Side-chain variants of an antibody Fv against an OmpA family protein

The target is an OmpA family protein from Acetobacteraceae, or possibly one domain of it: MRRLSCLVGFCLLSGCATFDGAPDTVGRKYVVFFTKGSASITGSGTGVVSHAAIAAKRSADYSVLVEGYAAANGDHDSEVLLSHARTEAVAAALRADGVEGSRIHEDPRPPSNEDRGVAARRVEIGFVSP

The starting binder is an antibody Fv: VH: EVQLVESGGGLVQPGGSLRLSCAASGFTFSDAFMNWVRQAPGKGLEWVGEIRTKSNSYTTHYAESVKGRFTISRDDSKNSLYLQMNSLKTEDTAVYYCARRLTYEVDGVSLYWFFGPWGQGTTVTVSS VL: DIVMTQTPLSLSVTPGQPASISCKSSQSLLAPFGMIYLNWVLQKPGQSPQRLIYEASNRDSGVPDRFSGSGSGTDFTLKISRVEAEDVGVYYCMQSRELVTFGQGTKLEIK

Predicted starting complex, target first:
Amino acid sequence: MRRLSCLVGFCLLSGCATFDGAPDTVGRKYVVFFTKGSASITGSGTGVVSHAAIAAKRSADYSVLVEGYAAANGDHDSEVLLSHARTEAVAAALRADGVEGSRIHEDPRPPSNEDRGVAARRVEIGFVSP
Amino acid sequence: EVQLVESGGGLVQPGGSLRLSCAASGFTFSDAFMNWVRQAPGKGLEWVGEIRTKSNSYTTHYAESVKGRFTISRDDSKNSLYLQMNSLKTEDTAVYYCARRLTYEVDGVSLYWFFGPWGQGTTVTVSS
Amino acid sequence: DIVMTQTPLSLSVTPGQPASISCKSSQSLLAPFGMIYLNWVLQKPGQSPQRLIYEASNRDSGVPDRFSGSGSGTDFTLKISRVEAEDVGVYYCMQSRELVTFGQGTKLEIK
Repeated sequence: MRRLSCLVGFCLLSGCATFDGAPDTVGRKYVVFFTKGSASITGSGTGVVSHAAIAAKRSADYSVLVEGYAAANGDHDSEVLLSHARTEAVAAALRADGVEGSRIHEDPRPPSNEDRGVAARRVEIGFVSP
Repeated sequence: EVQLVESGGGLVQPGGSLRLSCAASGFTFSDAFMNWVRQAPGKGLEWVGEIRTKSNSYTTHYAESVKGRFTISRDDSKNSLYLQMNSLKTEDTAVYYCARRLTYEVDGVSLYWFFGPWGQGTTVTVSS
Repeated sequence: DIVMTQTPLSLSVTPGQPASISCKSSQSLLAPFGMIYLNWVLQKPGQSPQRLIYEASNRDSGVPDRFSGSGSGTDFTLKISRVEAEDVGVYYCMQSRELVTFGQGTKLEIK
């Protein structure tokens, strides 16, 4: 049994991923943010990956799309490499959390300034039905 | 913007020496492998050699055609790459380019794939 | 050493027609995480070499979409869907998996 509210009592399925009332569902997009020049997953990012892995395991028929992003600064090659490295770091963390590798599809995106600041340095985890 | 600017080319007699420089900007120079590539008149591109980073003990590698005569060095405090050319031959006549090769490590796995950008080149002519 | 072999070495094309250049490596250029150690470089007349395609299929910034790269493992292809006069020059494939090696170059000319 899942409970969305943790205000009244104990969550029966252990430390619920959505203490703010939203359930872990395959329709949700999970986002890991990175600091400038880094592909290291921080402690908060580890939690995001853990929640995405739970959602993926609950719906084994879905593919897991991992999209990496980087800013378009004056060093294009470095930003392309960061996009790939961030994508692989998250994909590796999903595998470590029990998501089958054959379900994970990595899509490192070209560097872009469509998003600014920290938003340009992220990995998005989404789910695609068959 | 990444920039690489070569200098030090010129005319030299066979058996002579020349030292080329490459000034780098727009990236963390100390984190990149640095390379020399040359192009003889009317010929294709030929890799000359590479110097790696401090964490790789500044290891160097050379094409067989220049081994023992050319020495690659770097000064990370000046963002500069050097090519010392000794015992020059007429076959060494070429435009010399510097270029960057990026590496990155993910979960203990090294990636070695980006080559570029290139400098504008400096011309070395070895002629009697 | 990884040997890079280009064909053809010379290509003469009517403007507006397609062009195709083959590059074969003596060893696989597949990197970890599905990356590919294959670049295409263009040297226009009187200019320095400039990267055109990285990772076998990704166009560098400012490269027109009439250029496309494909291939895997050891067999790679550069295609130009409609050749224009500005596309003249020498095209090189190169690998950076084991040090660096260039193909012989393919000279593209306009008929």

The site is a mostly helical stretch of the target from Asp75 to Ala92, together with neighbouring loops at Gly37 to Ser40 and Pro110 to Pro111. Acidic Asp75 and Asp77 lie at one end, followed by a largely nonpolar surface of Val80, Leu81, Leu82 and Ala85, bordered by His84 and Glu88. Binder residues are marked HC (heavy chain) or LC (light chain), and unmarked residues belong to the target. Numbering is sequential along each chain and follows no antibody scheme. All structures and binding effects are computed, and none has been tested by experiment.

1. The first design carries LC F33L in CDR-L1, where phenylalanine rests against Glu88. The interaction with the target is predicted to be preserved. Leucine still meets Glu88, although LC Met35 loses its contact with His84, so an aromatic ring seems unnecessary here. The starting Fv remains the current lead.

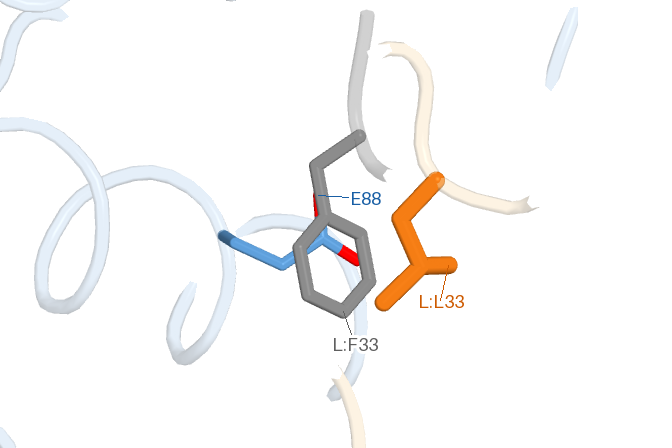
LC F33L beside Glu88, with the old side chain in gray, the new one in orange and the target residue in blue. Throughout, dashed lines are the polar contacts of just the one model drawn; some don't hold up in repeat predictions, and the text doesn't count them.

2. HC W113H replaces a CDR-H3 tryptophan that lies against Leu81 and His84. The resulting complex is likely no tighter or looser than with the current lead. The smaller, more polar histidine makes no lasting target contact, which suggests that the tryptophan brings little net benefit. The swap is not kept.

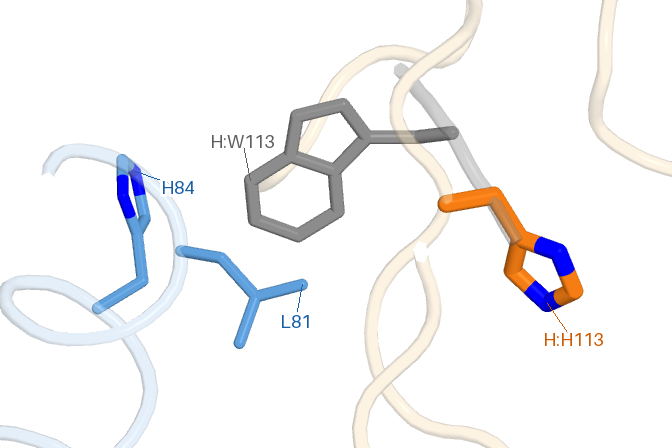
HC W113H with Leu81 and His84.

3. LC F33Y adds a hydroxyl to the ring that touches Glu88. Against the current lead, it likely ties on binding. Tyrosine keeps the same contact and its hydroxyl appears to add nothing useful, so phenylalanine stays.

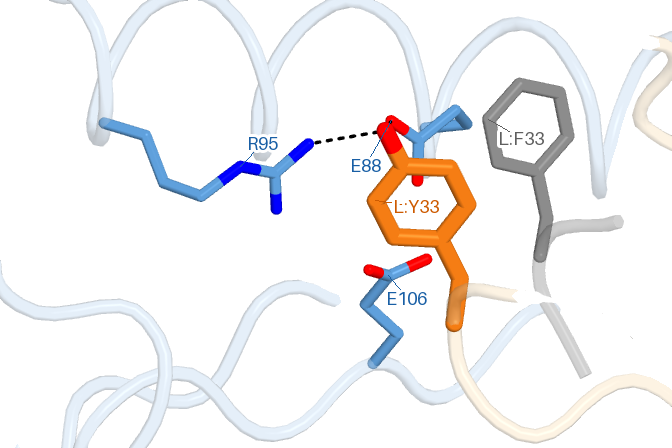
LC F33Y with Glu88, Arg95 and Glu106.

4. LC D60G removes a CDR-L2 aspartate that only grazes His76. In this variant, modelled binding is about unchanged. Glycine has no steady contact with the target, while elsewhere HC Leu111 comes against Glu88. The aspartate appears dispensable, but the swap is not carried forward.

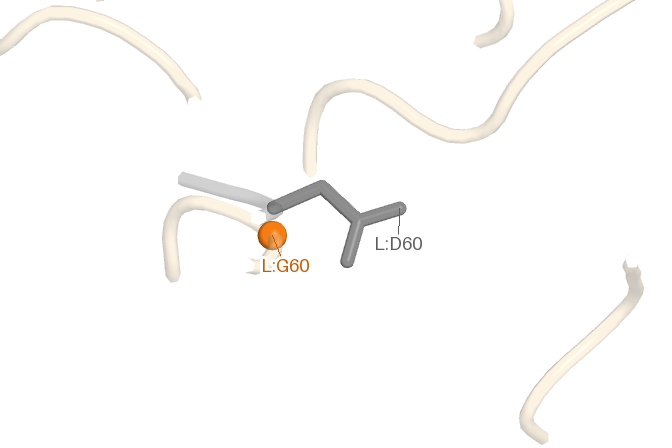
LC D60G, with the old binder laid onto the new pose and no target residue near enough to draw.

5. LC M35L puts a branched side chain in place of the flexible CDR-L1 methionine that contacts His84. The complex is likely as tight as with the current lead, which stands. Leucine makes no consistent target contact, implying that the methionine contributes little.

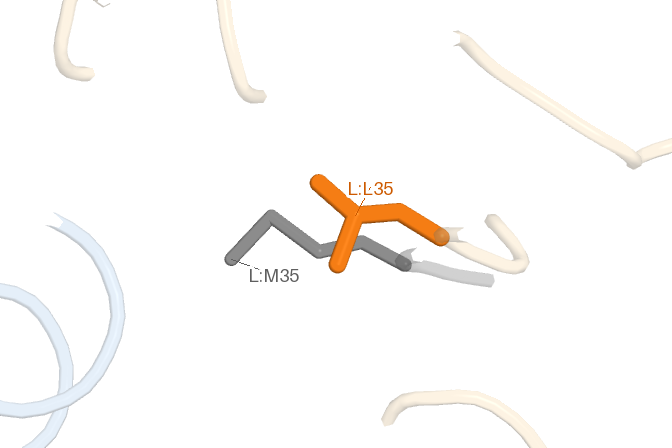
LC M35L, with the old binder superimposed on the new pose and no target residue within drawing range.

6. LC E55Y exchanges a CDR-L2 glutamate, hydrogen bonded to His84, for tyrosine. Against the current lead, it likely wins on binding by a large margin. Tyrosine packs against His84, and two contacts appear elsewhere, HC Tyr104 with Ser38 and LC Ser61 with His76. A plausible reading is that the ring covers the histidine while sparing the cost of burying a carboxylate near an acidic site. This design becomes the current lead.

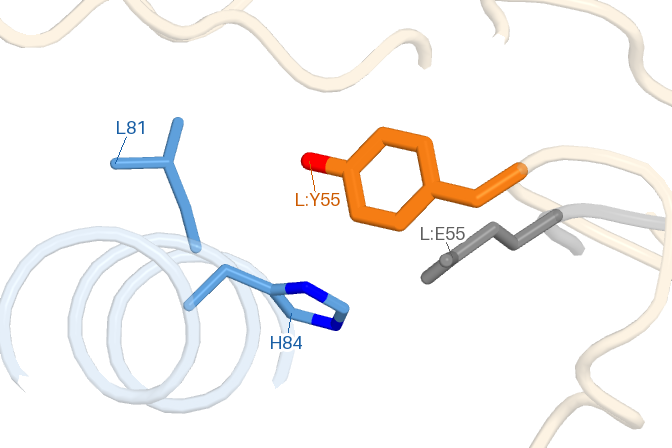
LC E55Y with Leu81 and His84.

7. HC R100V replaces the CDR-H3 arginine that, in the current lead, forms salt bridges with both Asp75 and Asp77. The interaction is predicted to be greatly weakened. The variant cannot be placed on the target with confidence, so its contacts are unknown. A short nonpolar side chain presumably cannot reproduce the pairing of arginine with these carboxylates, and the swap is discarded.

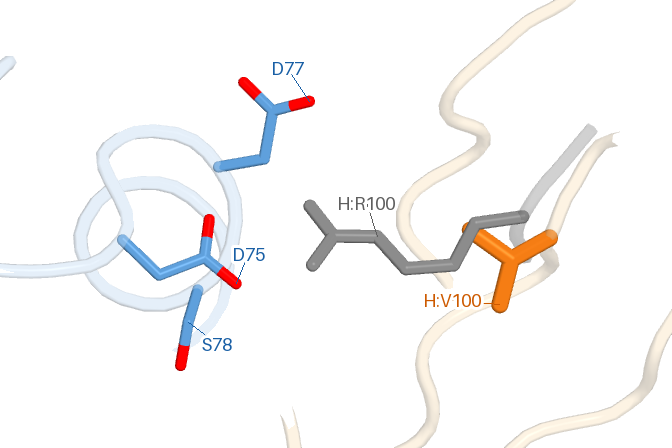
HC R100V laid onto the earlier design's pose, with Asp75, Asp77 and Ser78.

8. HC R100K puts lysine at the same position, keeping a positive charge where arginine bridges Asp75 and Asp77. The complex is likely far looser than with the current lead. Again no reliable binding pose emerges. Charge alone seems insufficient, perhaps because the flat guanidinium group offers reach and hydrogen-bond geometry that a single amine lacks. Arginine is retained.

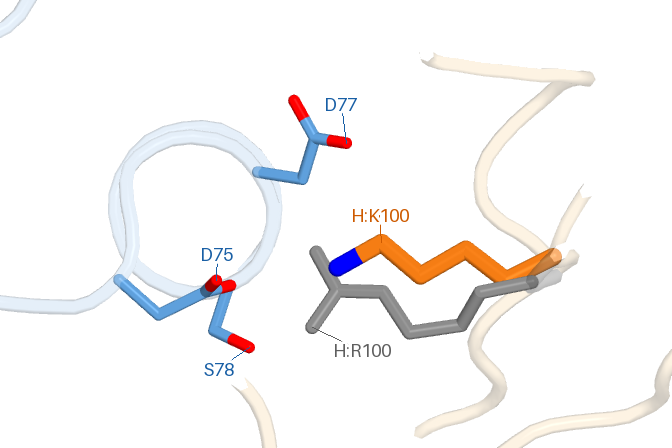
HC R100K with Asp75, Asp77 and Ser78.

9. HC W113L replaces the CDR-H3 tryptophan, which in the current lead only brushes Leu81. Against that lead, the swap likely wins on binding. Leucine touches Leu81 just as lightly, but LC Tyr55 gains contact with Val80 and LC Asp60 moves away from the like-charged Asp77. The bridge from HC Arg100 to Asp77 is lost, as is the contact of LC Ser61 with His76. The leucine's own contact does not explain the gain, though a smaller side chain that is still nonpolar may let its neighbours settle better. This design, with both swaps, becomes the current lead.

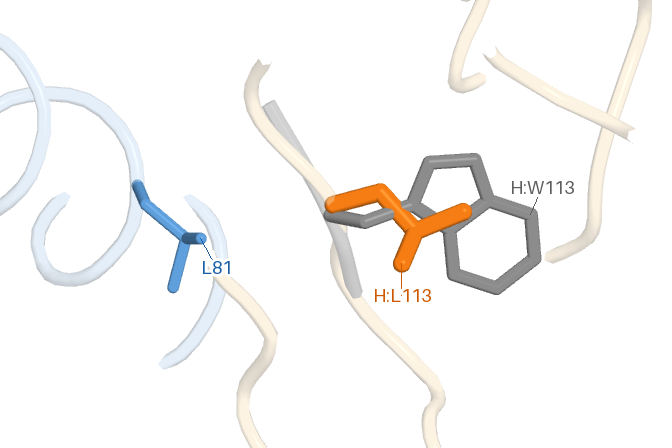
HC W113L with Leu81.

10. HC F115G removes a CDR-H3 phenylalanine that makes only glancing contact with Asp77. The interaction is predicted to be strengthened. Glycine is similarly marginal to Asp77, but the loop's contacts shift: HC Val106 meets Ala85, and HC Leu111 meets His84 and Ala85, while HC Tyr112 leaves Leu81 and Ala85 and HC Phe114 leaves Asp77. Less bulk or a freer backbone may allow the loop to lie more favourably along the helix. The swap joins the current lead.

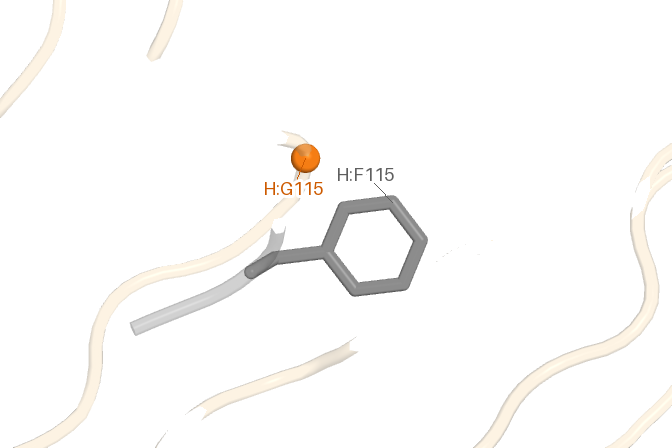
HC F115G, with no target residue close enough to draw.

11. HC L111I moves the branch point of a CDR-H3 side chain that now sits on His84 and Ala85. The complex is likely no different in strength from that of the current lead. Isoleucine keeps both contacts and adds Leu81, so either isomer seems to suit this surface. Leucine stays.

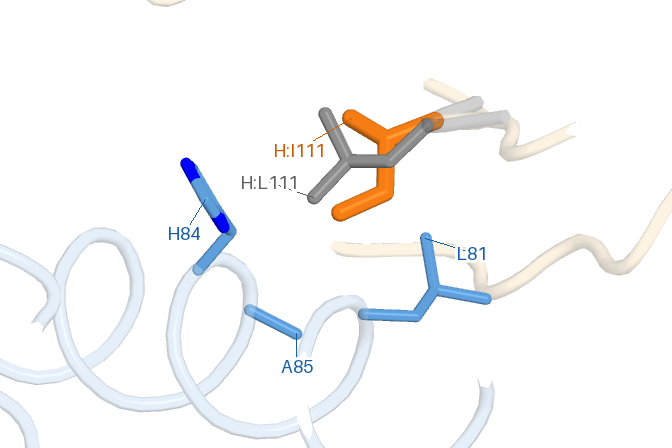
HC L111I with Leu81, His84 and Ala85.

12. LC Y54W enlarges a framework aromatic that lies against His76 and Val80. It likely ties with the current lead on binding. Tryptophan touches the same two residues, and LC Asp60 is no longer close to Asp77. Tyrosine probably covers this patch well enough already, and it is retained.

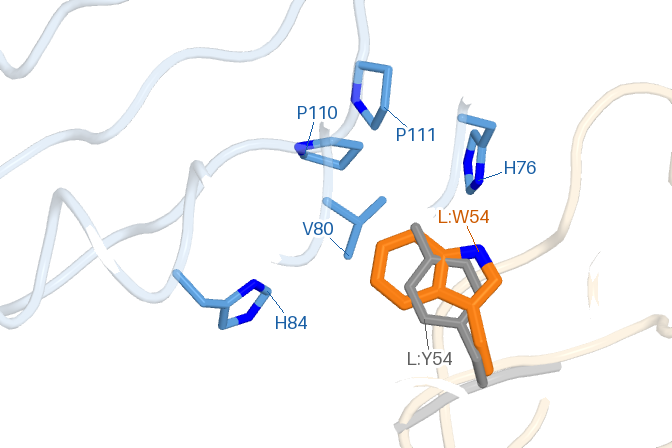
LC Y54W with His76, Val80, His84, Pro110 and Pro111.

13. HC Y104M replaces a CDR-H3 tyrosine that hydrogen bonds to the Ala39 backbone and packs against Ala39, Leu81, Leu82 and Ala85. The interaction is expected to be preserved. Methionine gives up Ala39 but keeps the helix contacts, while HC Leu102 and HC Leu113 reach Leu81 and LC Tyr55 reaches Val80. Either the hydrogen bond is worth little or the added packing offsets its loss. The current lead is unchanged.

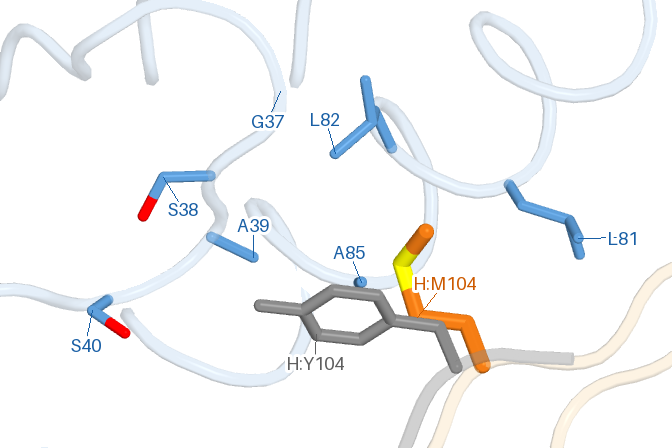
HC Y104M with Gly37 to Ser40, Leu81, Leu82 and Ala85.

14. LC F33Y is now made in the current lead, where the phenylalanine still rests on Glu88. The complex is likely about as tight as without the swap. Tyrosine again meets Glu88, suggesting that the hydroxyl is immaterial in both backgrounds, and it is not adopted.

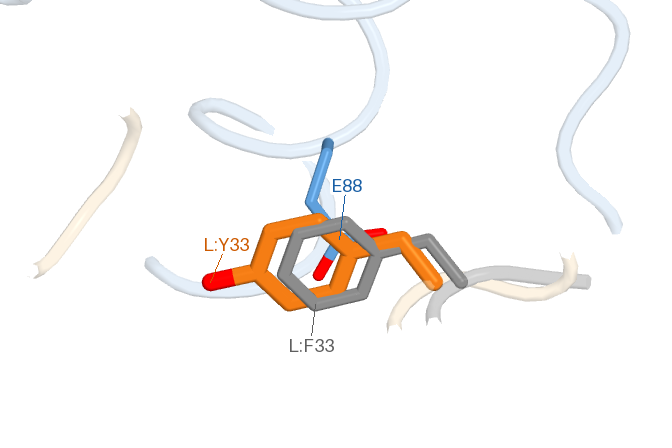
LC F33Y beside Glu88.

15. HC Y104L puts leucine in place of the tyrosine that spans Ala39 and the helix. Against the current lead, it likely ties on binding. Leucine holds Leu81, Leu82 and Ala85 without reaching Ala39, and HC Leu102 and HC Leu113 again gain Leu81. As with methionine, nonpolar packing on the helix appears sufficient. Tyrosine stays.

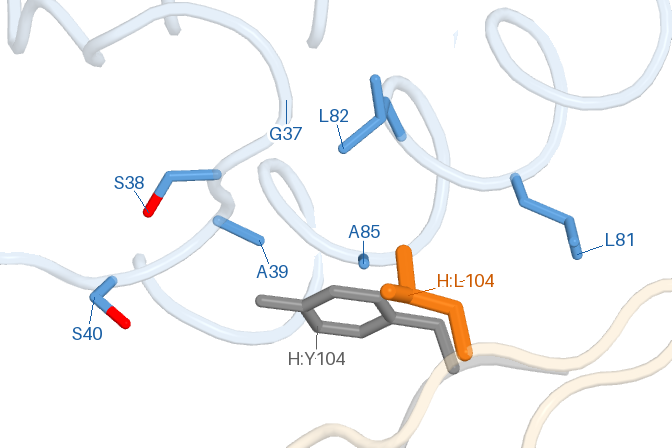
HC Y104L with Gly37 to Ser40, Leu81, Leu82 and Ala85.

16. HC L102M lengthens a CDR-H3 side chain that contacts Asp77 and Ser78. Predicted binding is maintained. Methionine only skims Asp75, Asp77, Ser78 and Leu81. Elsewhere HC Leu113 gains Leu81 as HC Tyr104 loses it, LC Tyr55 gains Val80, and LC Asp60 draws away from Asp77. These shifts may roughly cancel, and the swap is not kept.

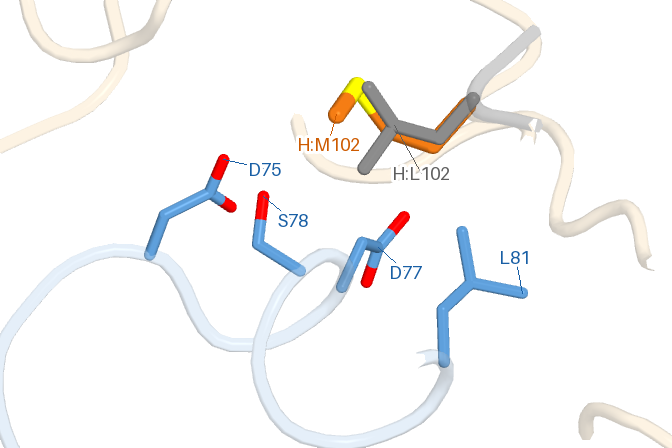
HC L102M with Asp75, Asp77, Ser78 and Leu81.

17. HC L113V shortens the leucine that, in the current lead, lies against Asp77 and Val80. The complex is likely no tighter or looser for it. Valine contacts Asp77 and Leu81, while LC Tyr55 takes up Val80. Either aliphatic residue seems to fit, and the current lead stands.

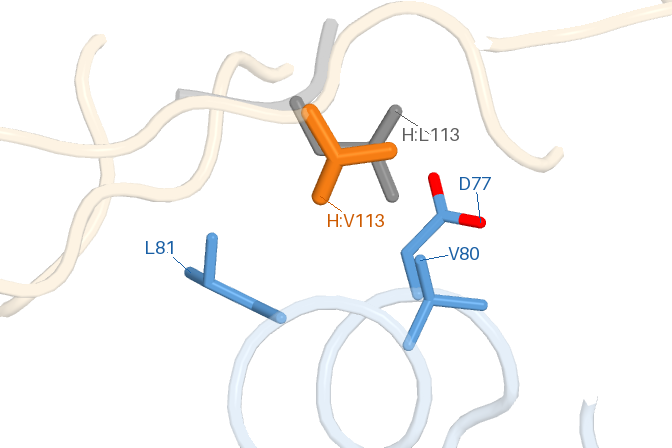
HC L113V with Asp77, Val80 and Leu81.

The best design overall is design 10, which combines LC E55Y, HC W113L and HC F115G and is predicted to bind far better than the starting Fv, with a confidently modelled interface.

Its sequence is: VH: EVQLVESGGGLVQPGGSLRLSCAASGFTFSDAFMNWVRQAPGKGLEWVGEIRTKSNSYTTHYAESVKGRFTISRDDSKNSLYLQMNSLKTEDTAVYYCARRLTYEVDGVSLYLFGGPWGQGTTVTVSS VL: DIVMTQTPLSLSVTPGQPASISCKSSQSLLAPFGMIYLNWVLQKPGQSPQRLIYYASNRDSGVPDRFSGSGSGTDFTLKISRVEAEDVGVYYCMQSRELVTFGQGTKLEIK

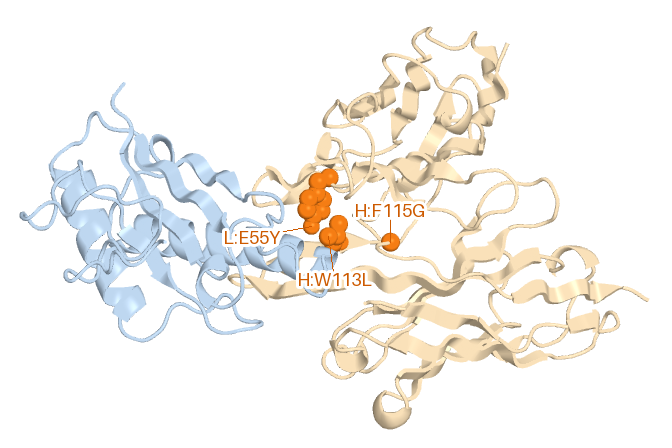
The whole final complex, with the target in pale blue, the binder in pale orange and the side chains that differ from the start as orange spheres.

The predictions favour a binder that pairs with the acidic end of the site and covers the helix with uncharged side chains. The clearest requirement is arginine at HC 100, facing Asp75. In the final model, Asp77 is met by a salt bridge from LC Arg51 and a backbone hydrogen bond from HC Gly116, although no swap tests either. Along the helix, the models favour tyrosine at LC 55 against His84 and accept tyrosine or tryptophan at LC 54 against His76 and Val80. HC 104 and HC 111 cover Leu81, Leu82, His84 and Ala85 between them, and each tolerates the hydrophobic alternatives tried.

Within CDR-H3, the predictions prefer a modest aliphatic residue, leucine or valine, at HC 113 and glycine at HC 115. The swaps at LC 33, LC 35, LC 60 and HC 102 make little computed difference. What the predictions argue against is glutamate at LC 55, bulky aromatics at HC 113 and HC 115, and above all replacing HC Arg100, even with lysine.